The target was the glycine--tRNA ligase subunit beta from Pseudomonadota, possibly a single domain of it.

Target sequence: MSQLLIEIFSEEIPARMQQGGARDLERIASDAFKKAGLTWDSLTTYGGPRRLTLVVEGLPTATPDLNEELKGPKTSAPAQALEGFLRKTGLTQDQLVERDGIYYAQVS

Starting antibody Fv, with heavy (HC) and light (LC) chains each numbered sequentially: VH: EVQLVESGGGLVQPGGSLRLSCSASGFDFKYSFMHWVRQVPGKGLVWISFTNADGKSTAYADSVRGRFIISRDNAKNTLYLEMNNLRGEDTAVYYCARAAQDEHDWGQGTLVTVSS VL: DIQLTQSPDSLAVSLGERATINCKSSQSLYYSDDDKNYLNWYQQRPGQPPRLLIHWASNRASGVPDRFSGSGFGTDFTLTITSLQAEDVAIYYCQQALTNPLTFGQGTKLEIK

Computed backbone of the complex, before any changes:
């Protein structure tokens, strides 16, 4: 089991903004891990007066093989959802294969 | 800044043809799904056609299927609508649109008038 | 095809007051996989192209004042404009983005009383 700890040190963060900053960090970090094809057991953020902290538990000790699959939306998904997936992942539609009504991509 | 500029509209007789162009800048055109939408003056908006980012998946409203052809040239950041066998009911302002989930951009429109 | 019906067709509202526009869909616009309602609201001022106000039923687009808000679920949706201003005079359209063909409501004309 591997843990990642990241702390972002800053000048005073107002108390009312600490939770918002922590939620933003959580969203940004989880999106980055999903884009990298990584899974995790838990992802926790903390907002404090002078720092934002990210703790991730259960990261793999190595990145996935280049042959790993990335699960995409259903083939019946709205076109905007497919477009969003492709834009976020940097993939093109010809990199997708359909299996059981779901788009998949091989991550290189 | 995002810009979409339509051109190629004009007066055409029934049965005639026009090709509309939409020049895009300020965003990653080659990754964007693109649309044509039309509006009869004084009336509501009507979706016409869609293309995915590489141009290989397209869709059309029933009223234009078989007569209109959407295409794109990602090297030129340009969307096209080839309109054939035009009818009076095709008279409208034609808009080029990017309709991503949270990013929607429309051009100024180009008027197509089909009249004898 | 999914039909969208707006109500009212037009309304007049005094400056500073609240305007409410409804949109009813013939089919649910809720997509359970991402927990979103695929309903957009557009503003079209005279002589201008449409401008996105709201996406996913309730999410304000960038640069849209917070006096604009959307709500609803499934088949029934509402656009609310509080503190109405003169610049809000326009035609408002709802539009579904769940499935092709994409469809628009007939529009609601908003005027100052």
């Amino acid at each position: 089991m591997s843990q990642l700890l990241i702390e972002i040190f800053s000048e005073e963060i107002p108390a009312r903004m600490q939770q918002g900053g922590a939620r933003d960090l959580e969203r940004i970090a989880s999106d980055a891990f999903k884009k990298a094809g990584l899974t995790w057991d838990s992802l926790t953020t903390y907002g404090g007066p002078r720092r934002l902290t990210l703790v991730v538990e259960g990261l793999p000790t190595a990145t996935p093989d280049l042959n790993e699959e990335l699960k995409g939306p259903k083939t019946s998904a709205p076109a905007q959802a497919l477009e969003g997936f492709l834009r976020k992942t940097g993939l093109t539609q010809d990199q997708l294969v359909e299996r059981d009504g779901i788009y998949y991509a091989q991550v290189s | 800044e995002v810009q979409l500029v339509e051109s190629g509209g004009g007066l055409v007789q029934p049965g005639g043809s026009l090709r509309l162009s939409c020049s895009a800048s300020g965003f990653d055109f080659k990754y964007s799904f693109m649309h044509w939408v039309r509006q009869v003056p004084g009336k509501g908006l009507v979706w016409i056609s869609f293309t995915n980012a590489d141009g290989k998946s397209t869709a059309y409203a029933d009223s234009v299927r078989g007569r209109f052809i959407i295409s794109r040239d990602n090297a030129k950041n340009t969307l096209y609508l080839e309109m054939n066998n035009l009818r009076g009911e095709d008279t409208a302002v034609y808009y080029c649109a990017r309709a991503a989930q949270d990013e929607h951009d429309w051009g100024q429109g180009t008027l197509v008038t089909v009249s004898s | 095809d999914i039909q969208l019906t707006q109500s009212p067709d037009s309304l007049a509202v005094s400056l500073g007051e609240r305007a409410t526009i409804n949109c009813k869909s013939s089919q649910s616009l809720y997509y359970s996989d991402d927990d979103k309602n695929y309903l957009n609201w557009y503003q079209q001022r005279p002589g201008q192209p449409p401008r996105l106000l709201i996406h996913w039923a309730s999410n304000r687009a960038s640069g849209v004042p917070d006096r604009f808000s959307g709500s609803g679920f499934g088949t029934d949706f509402t656009l609310t404009i509080t503190s109405l201003q003169a610049e809000d005079v326009a035609i408002y359209y709802c539009q579904q983005a769940l499935t092709n063909p994409l469809t628009f409501g007939q529009g609601t004309k908003l005027e100052i009383k």

All structures and outcomes here were computed, and none was measured by experiment.

The first round changed LC Tyr31 to Gln and LC Tyr38 to Gln, and what we saw was looser predicted binding than in the starting design. Both tyrosines belonged to CDR-L1, where Tyr31 lay against target Ala77 and Pro78, and Tyr38 against Pro78. With the glutamines, the complex could not be modelled reliably. Flexible amides were probably poor substitutes for rings around a proline, though the paired edits could not be judged separately.

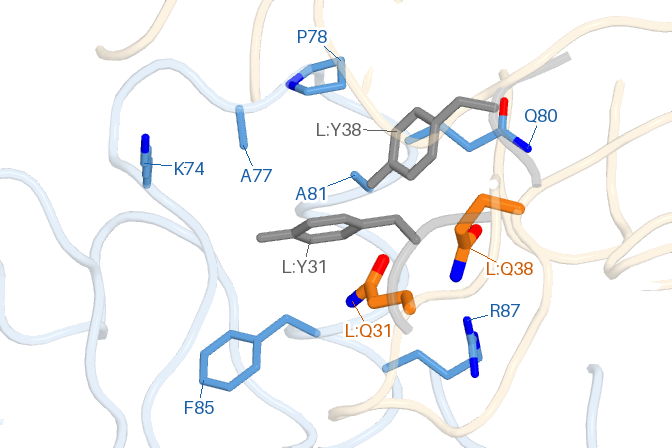
LC Tyr31 to Gln and LC Tyr38 to Gln near target Ala77, Pro78 and Gln80, with old side chains gray, new ones orange and target residues blue. The close-ups each come from a single predicted structure, whose polar contacts are dashed; a bond that most other predictions lack is treated as absent in the text.

The HC Ala99 to Gly edit seemed to do nothing to predicted binding. Ala99, in CDR-H3, had made a backbone hydrogen bond to target Gln80, whereas glycine only grazed Gln80 and Glu83. Apparently neither that bond nor the methyl group was essential. The starting design remained the current lead.

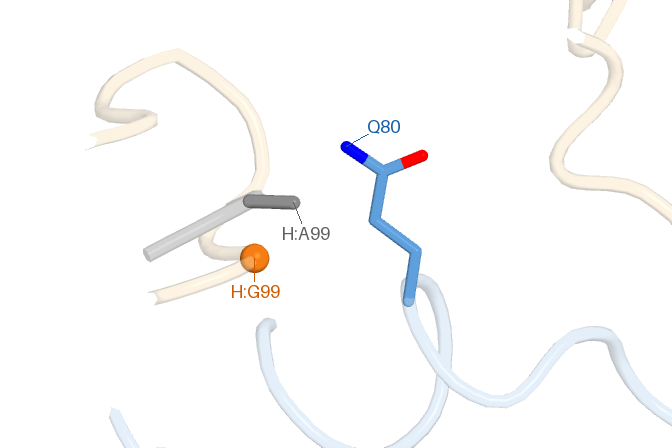
HC Ala99 to Gly beside target Gln80.

With LC Tyr31 to Leu on its own, modelled engagement of the target waned. The tyrosine had covered target Ala77 and Pro78, and without it no trustworthy arrangement of the complex emerged. Since leucine is hydrophobic too, I inferred that this loop of the target wanted something more specific, perhaps a flat aromatic face.

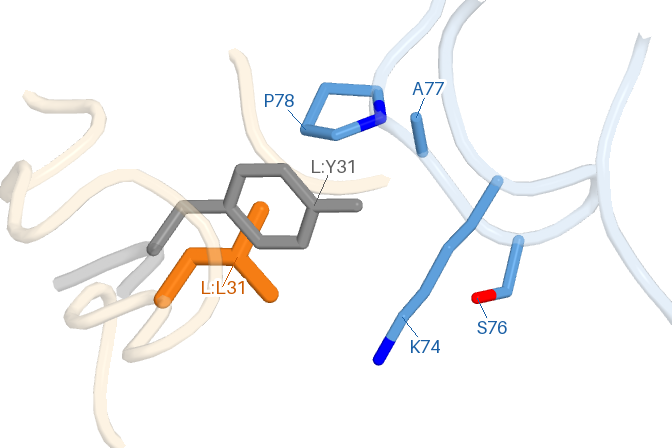
LC Tyr31 to Leu near target Lys74, Ala77 and Pro78.

After HC Tyr31 to Lys together with HC Ala99 to Met, predicted binding improved. This tyrosine, in CDR-H1, had only skimmed target Glu83 and Arg87. The long, flexible lysine reached a different patch, hydrogen bonding to the backbone of target Gly90 and resting against Thr92. Met99 kept the backbone bond to Gln80 that alanine had made. The new contacts belonged to the lysine, but neither edit was tested alone, so the credit stayed with the pair. Both were carried forward in the current lead.

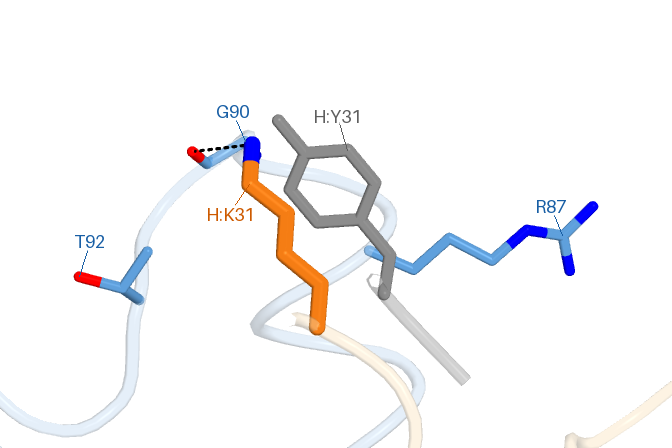
HC Tyr31 to Lys with target Arg87, Gly90 and Thr92.

The calculation placed HC Ser57 to Asn about level with the current lead. The serine, in CDR-H2, had no lasting contact with the target, and asparagine just reached the edge of target Gln93. So glancing an encounter between polar groups presumably offered little, and the edit was not kept.

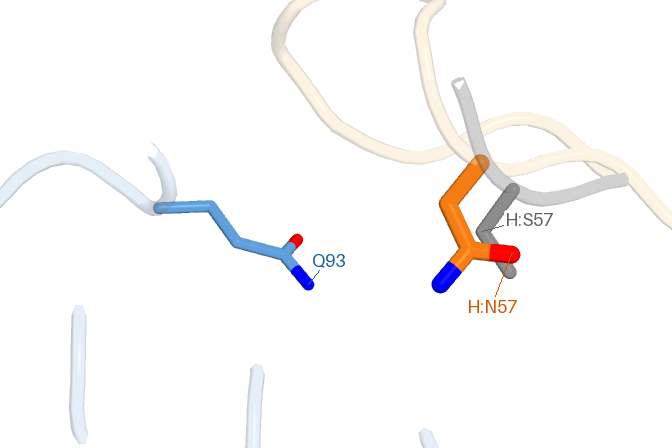
HC Ser57 to Asn near target Gln93.

When HC Asp102 to Asn was introduced, predicted binding held steady. In the current lead this CDR-H3 aspartate formed a salt bridge with target Arg87, while the neutral amide made no persistent contact. The bridge may have been dispensable because exposed ion pairs often gain little over their interactions with water, or because neighbouring HC Glu103 could also pair with Arg87. Asp102 stayed.

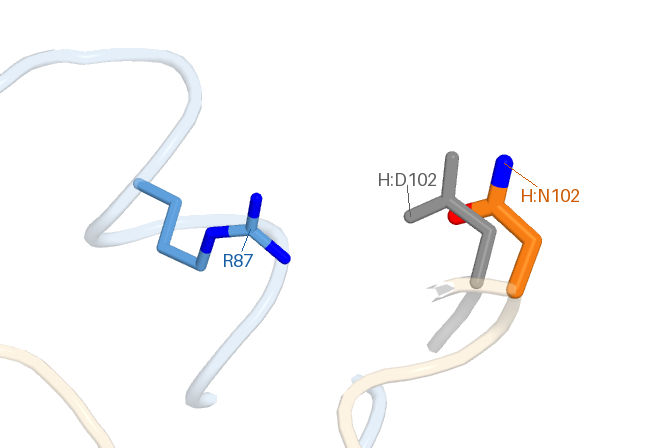
HC Asp102 to Asn beside target Arg87.

The combination of LC Asp33 to Arg and LC Tyr38 to Leu seemed to make little difference to modelled binding. Asp33, in CDR-L1, had leaned against target Lys74 and formed a salt bridge with it. Arginine instead hydrogen bonded to the backbone of target Lys71 and lay against Pro73, while Leu38 preserved the contact with Pro78. Elsewhere, LC Tyr31 traded target Ala77 for Ala81, and HC Met99 lost its backbone bond to Gln80. I read this as an exchange of roughly equivalent contacts, in which even a charge reversal was accommodated. Neither edit was retained.

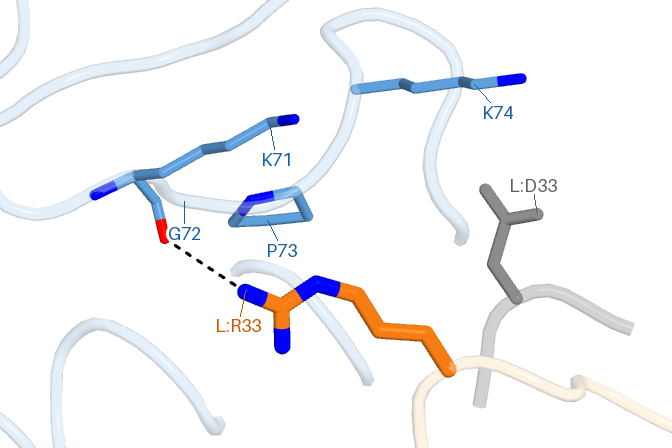
LC Asp33 to Arg along target Lys71, Gly72, Pro73 and Lys74.

Predicted engagement by the LC Tyr38 to His variant fell sharply. Where tyrosine had rested on target Pro78, histidine left the model without a dependable binding mode. Leucine had been tolerated here, albeit alongside another edit, so a ring as such did not seem to be the requirement. More likely Pro78 needed enough nonpolar surface against it, which the smaller, more polar imidazole failed to supply.

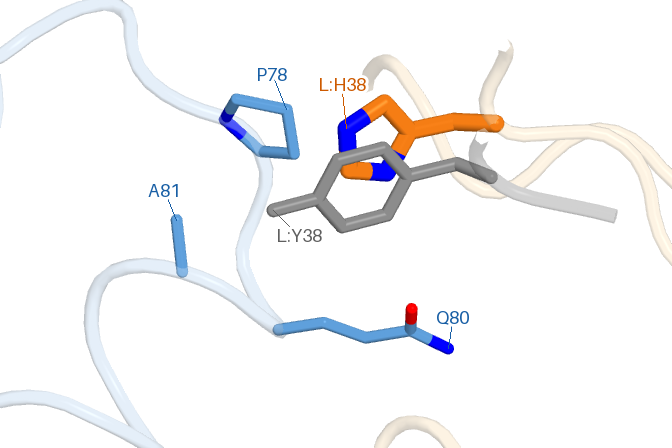
LC Tyr38 to His near target Pro78, Gln80 and Ala81.

Following HC Asp54 to Ser, computed binding was essentially unchanged. The CDR-H2 aspartate had been in marginal contact with target Gln93, and serine made no stable contact at all. Nearby, HC Lys56 picked up a salt bridge with target Asp94, but this brought no net benefit, and the current lead stood.

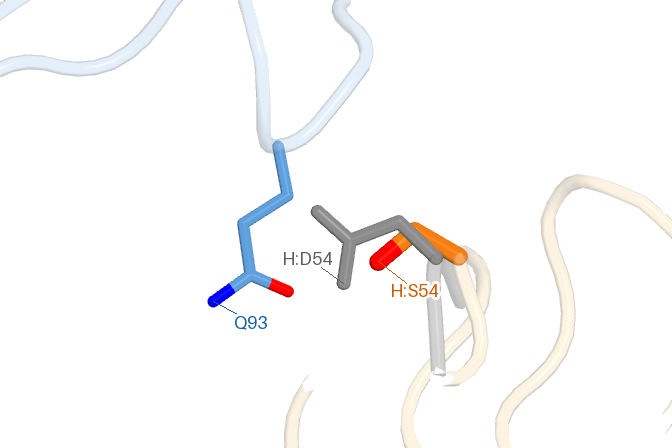
HC Asp54 to Ser near target Gln93.

HC Asn52 to Gly also came out about even with the current lead in the prediction. Removing this CDR-H2 side chain reduced a hydrogen bond with target Gln93 to a faint touch. Together with the edits at HC 54 and 57, this suggested that the polar contacts around Gln93 bore little of the load. The asparagine was left in place.

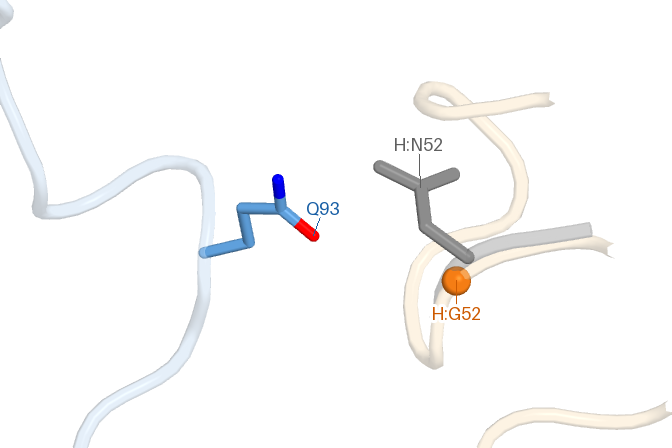
HC Asn52 to Gly beside target Gln93.

On introducing HC Phe33 to His with LC Tyr38 to Val, we saw much looser predicted binding. Phe33, in CDR-H1, had sat against Ala79, Leu82, Glu83 and Leu86 on a target helix, with a backbone hydrogen bond to Glu83, and Tyr38 had covered Pro78. The variant could not be placed on the target with any certainty. Histidine would be a polar partner for that largely hydrophobic helix face, and valine might be too short to cover the proline. Either edit, or both, could have been responsible.

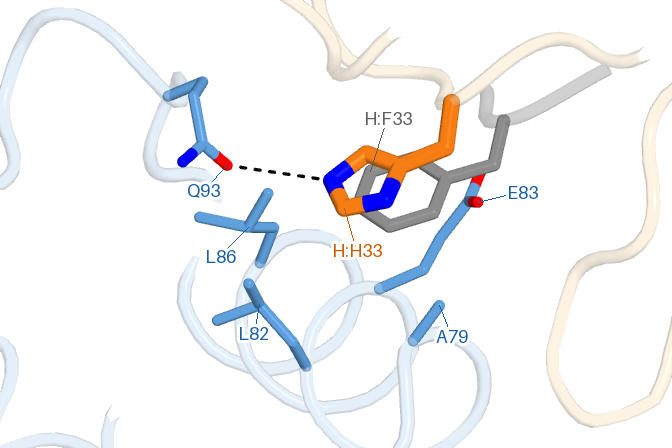
HC Phe33 to His against target Ala79, Leu82, Glu83 and Leu86.

The LC Ala97 to Ser edit appeared neutral in the model. The alanine, in CDR-L3, had nestled against target Gln80, and serine hydrogen bonded to the same residue. A hydroxyl has to give up water to make such a bond, which may explain why the exchange was even. It was not adopted.

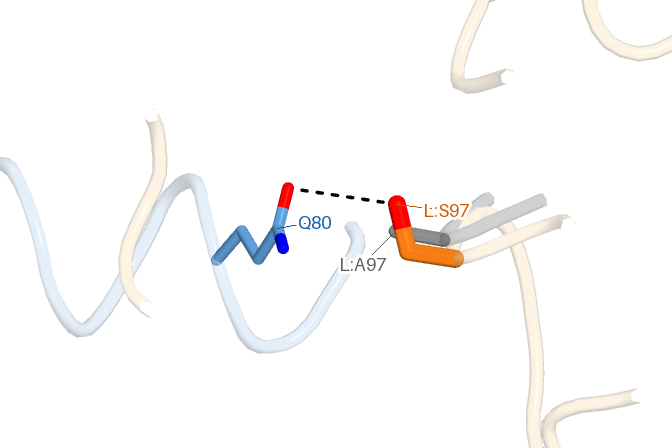
LC Ala97 to Ser beside target Gln80.

With HC Met99 to Pro, modelled engagement weakened. The backbone hydrogen bond to target Gln80 disappeared, leaving only slight contact with Gln80 and Glu83. Glycine had lost the same bond without penalty in the starting design, so that loss was an incomplete explanation. Proline also restricts the backbone and lacks an amide hydrogen, and I suspected that it disturbed the shape of CDR-H3.

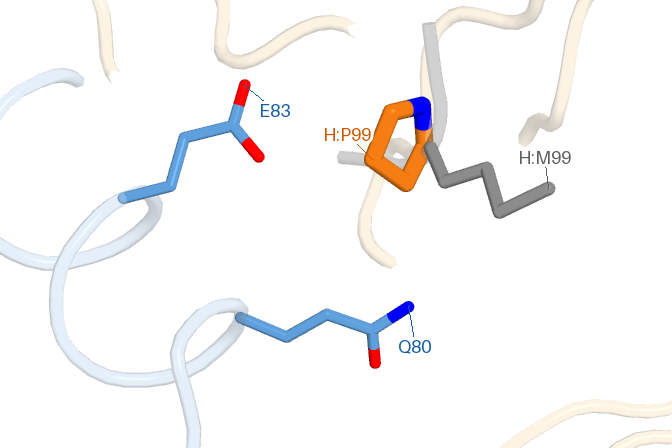
HC Met99 to Pro near target Gln80 and Glu83.

After HC Ser32 to Asn and LC Tyr31 to Val, predicted binding was greatly reduced. Ser32, in CDR-H1, had only brushed target Glu83, whereas the tyrosine had lain across Ala77 and Pro78. No credible complex was obtained for the variant. A short, branched valine in place of the ring fitted the earlier losses at LC 31, but the asparagine was never tested alone and might have added to the damage.

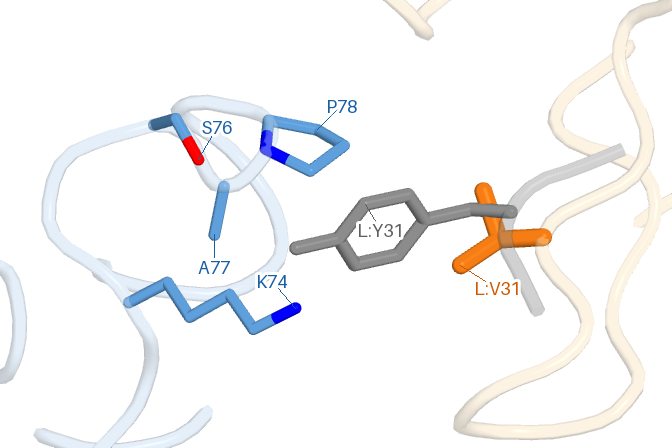
LC Tyr31 to Val, with the variant laid onto the earlier design's pose, near target Lys74, Ala77 and Pro78.

The prediction put LC Asn100 to Phe above the current lead. The asparagine, in CDR-L3, had made no consistent contact, but the phenyl ring reached target Ala79, which HC Phe33 and HC Phe50 had contacted from the start. An alanine on a helix leaves room for large neighbours, and the additional ring probably buried this small nonpolar patch more completely. The edit became part of the current lead.

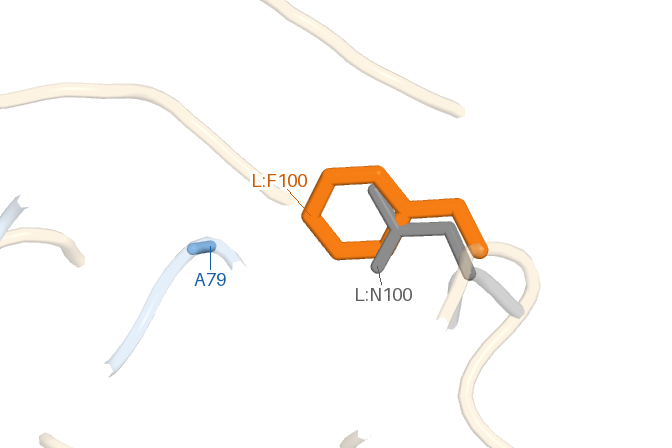
LC Asn100 to Phe beside target Ala79.

When HC Ala100 to Phe was added, we saw tighter predicted binding. The alanine, in CDR-H3, had scarcely reached target Gln80, Glu83 and Arg87. Phenylalanine settled against all of them and against Gly84. Glycine leaves a hollow on a helix surface, and the ring plausibly filled it, flanked by the aliphatic stems of the longer side chains. The surroundings adjusted as well: HC Met99 lost its backbone bond to Gln80 while HC Gln101 gained one, LC Tyr38 came against Gln80, and HC Asn52 re-formed its hydrogen bond to Gln93. This edit too was carried forward.

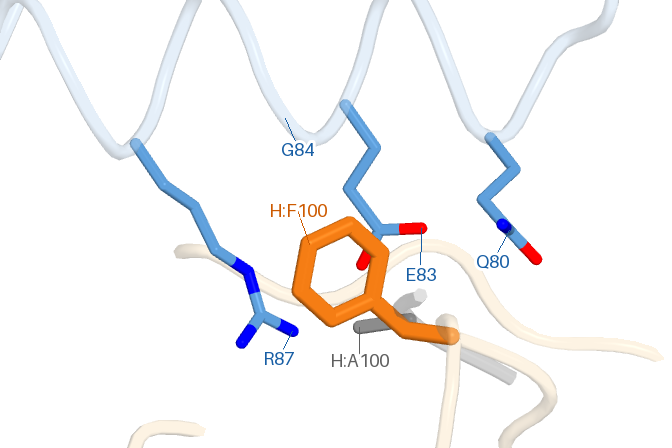
HC Ala100 to Phe with target Gln80, Glu83, Gly84 and Arg87.

The LC Tyr31 to Met edit seemed to hurt predicted binding. Methionine still met target Pro78 but gave up the tyrosine's contact with Ala77. As with the other replacements here, the likeliest reading was that a nonaromatic side chain could not match the broad face of the ring. Tyrosine was retained.

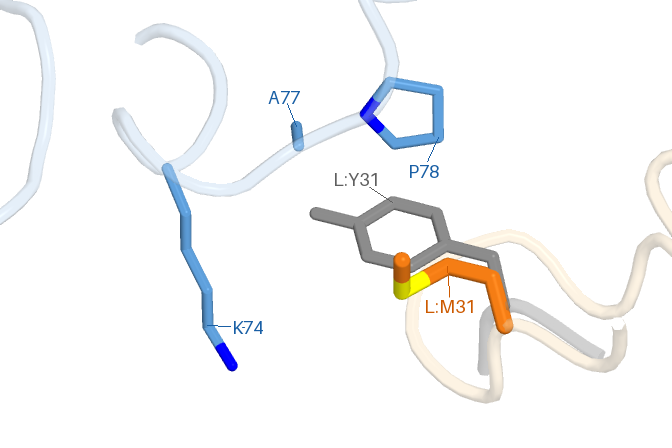
LC Tyr31 to Met near target Lys74, Ala77 and Pro78.

The best design overall therefore carried HC Tyr31 to Lys, HC Ala99 to Met, HC Ala100 to Phe and LC Asn100 to Phe. It was predicted to bind far better than the starting design, although confidence in its modelled interface was only moderate.

Final sequence: VH: EVQLVESGGGLVQPGGSLRLSCSASGFDFKKSFMHWVRQVPGKGLVWISFTNADGKSTAYADSVRGRFIISRDNAKNTLYLEMNNLRGEDTAVYYCARMFQDEHDWGQGTLVTVSS VL: DIQLTQSPDSLAVSLGERATINCKSSQSLYYSDDDKNYLNWYQQRPGQPPRLLIHWASNRASGVPDRFSGSGFGTDFTLTITSLQAEDVAIYYCQQALTFPLTFGQGTKLEIK

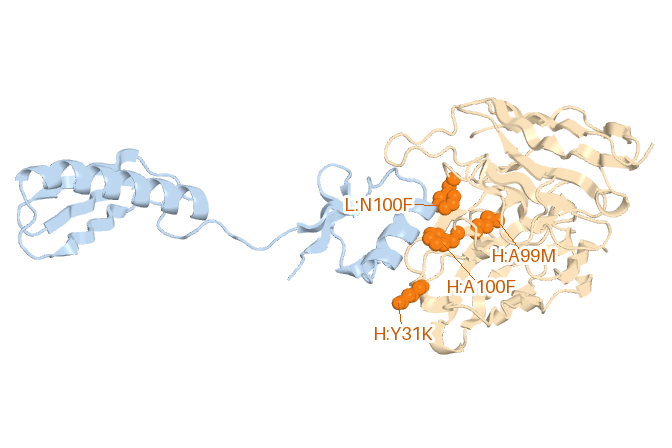
The whole final complex, with the target pale blue, the binder pale orange and side chains that differ from the start as orange spheres.

Taken together, the predictions favored aromatic cover over the target's Ala77 and Pro78 loop and the helix that follows it. They preferred tyrosine at LC 31 and a sizeable, largely nonpolar residue at LC 38, where tyrosine served and leucine was tolerated in a paired edit. On the helix, they favored phenylalanine at LC 100 against Ala79 and at HC 100 over Gly84. HC Phe33 and HC Phe50 also lay on this helix, although neither was tested alone. HC Lys31 and HC Met99 were favored only as a pair, and the lysine's contacts with Gly90 and Thr92 were not evident in the final model.

Polar contacts looked more negotiable. HC Gln101 with Gln80, HC Glu103 with Arg87 and LC Asp33 with Lys74 all featured in the final model, but edits that made or broke polar contacts around Lys74, Gln80, Arg87, Gln93 and Asp94 mostly left predicted binding where it was. The things to avoid were nonaromatic residues at LC 31, histidine and probably other polar or short side chains at LC 38, and proline at HC 99.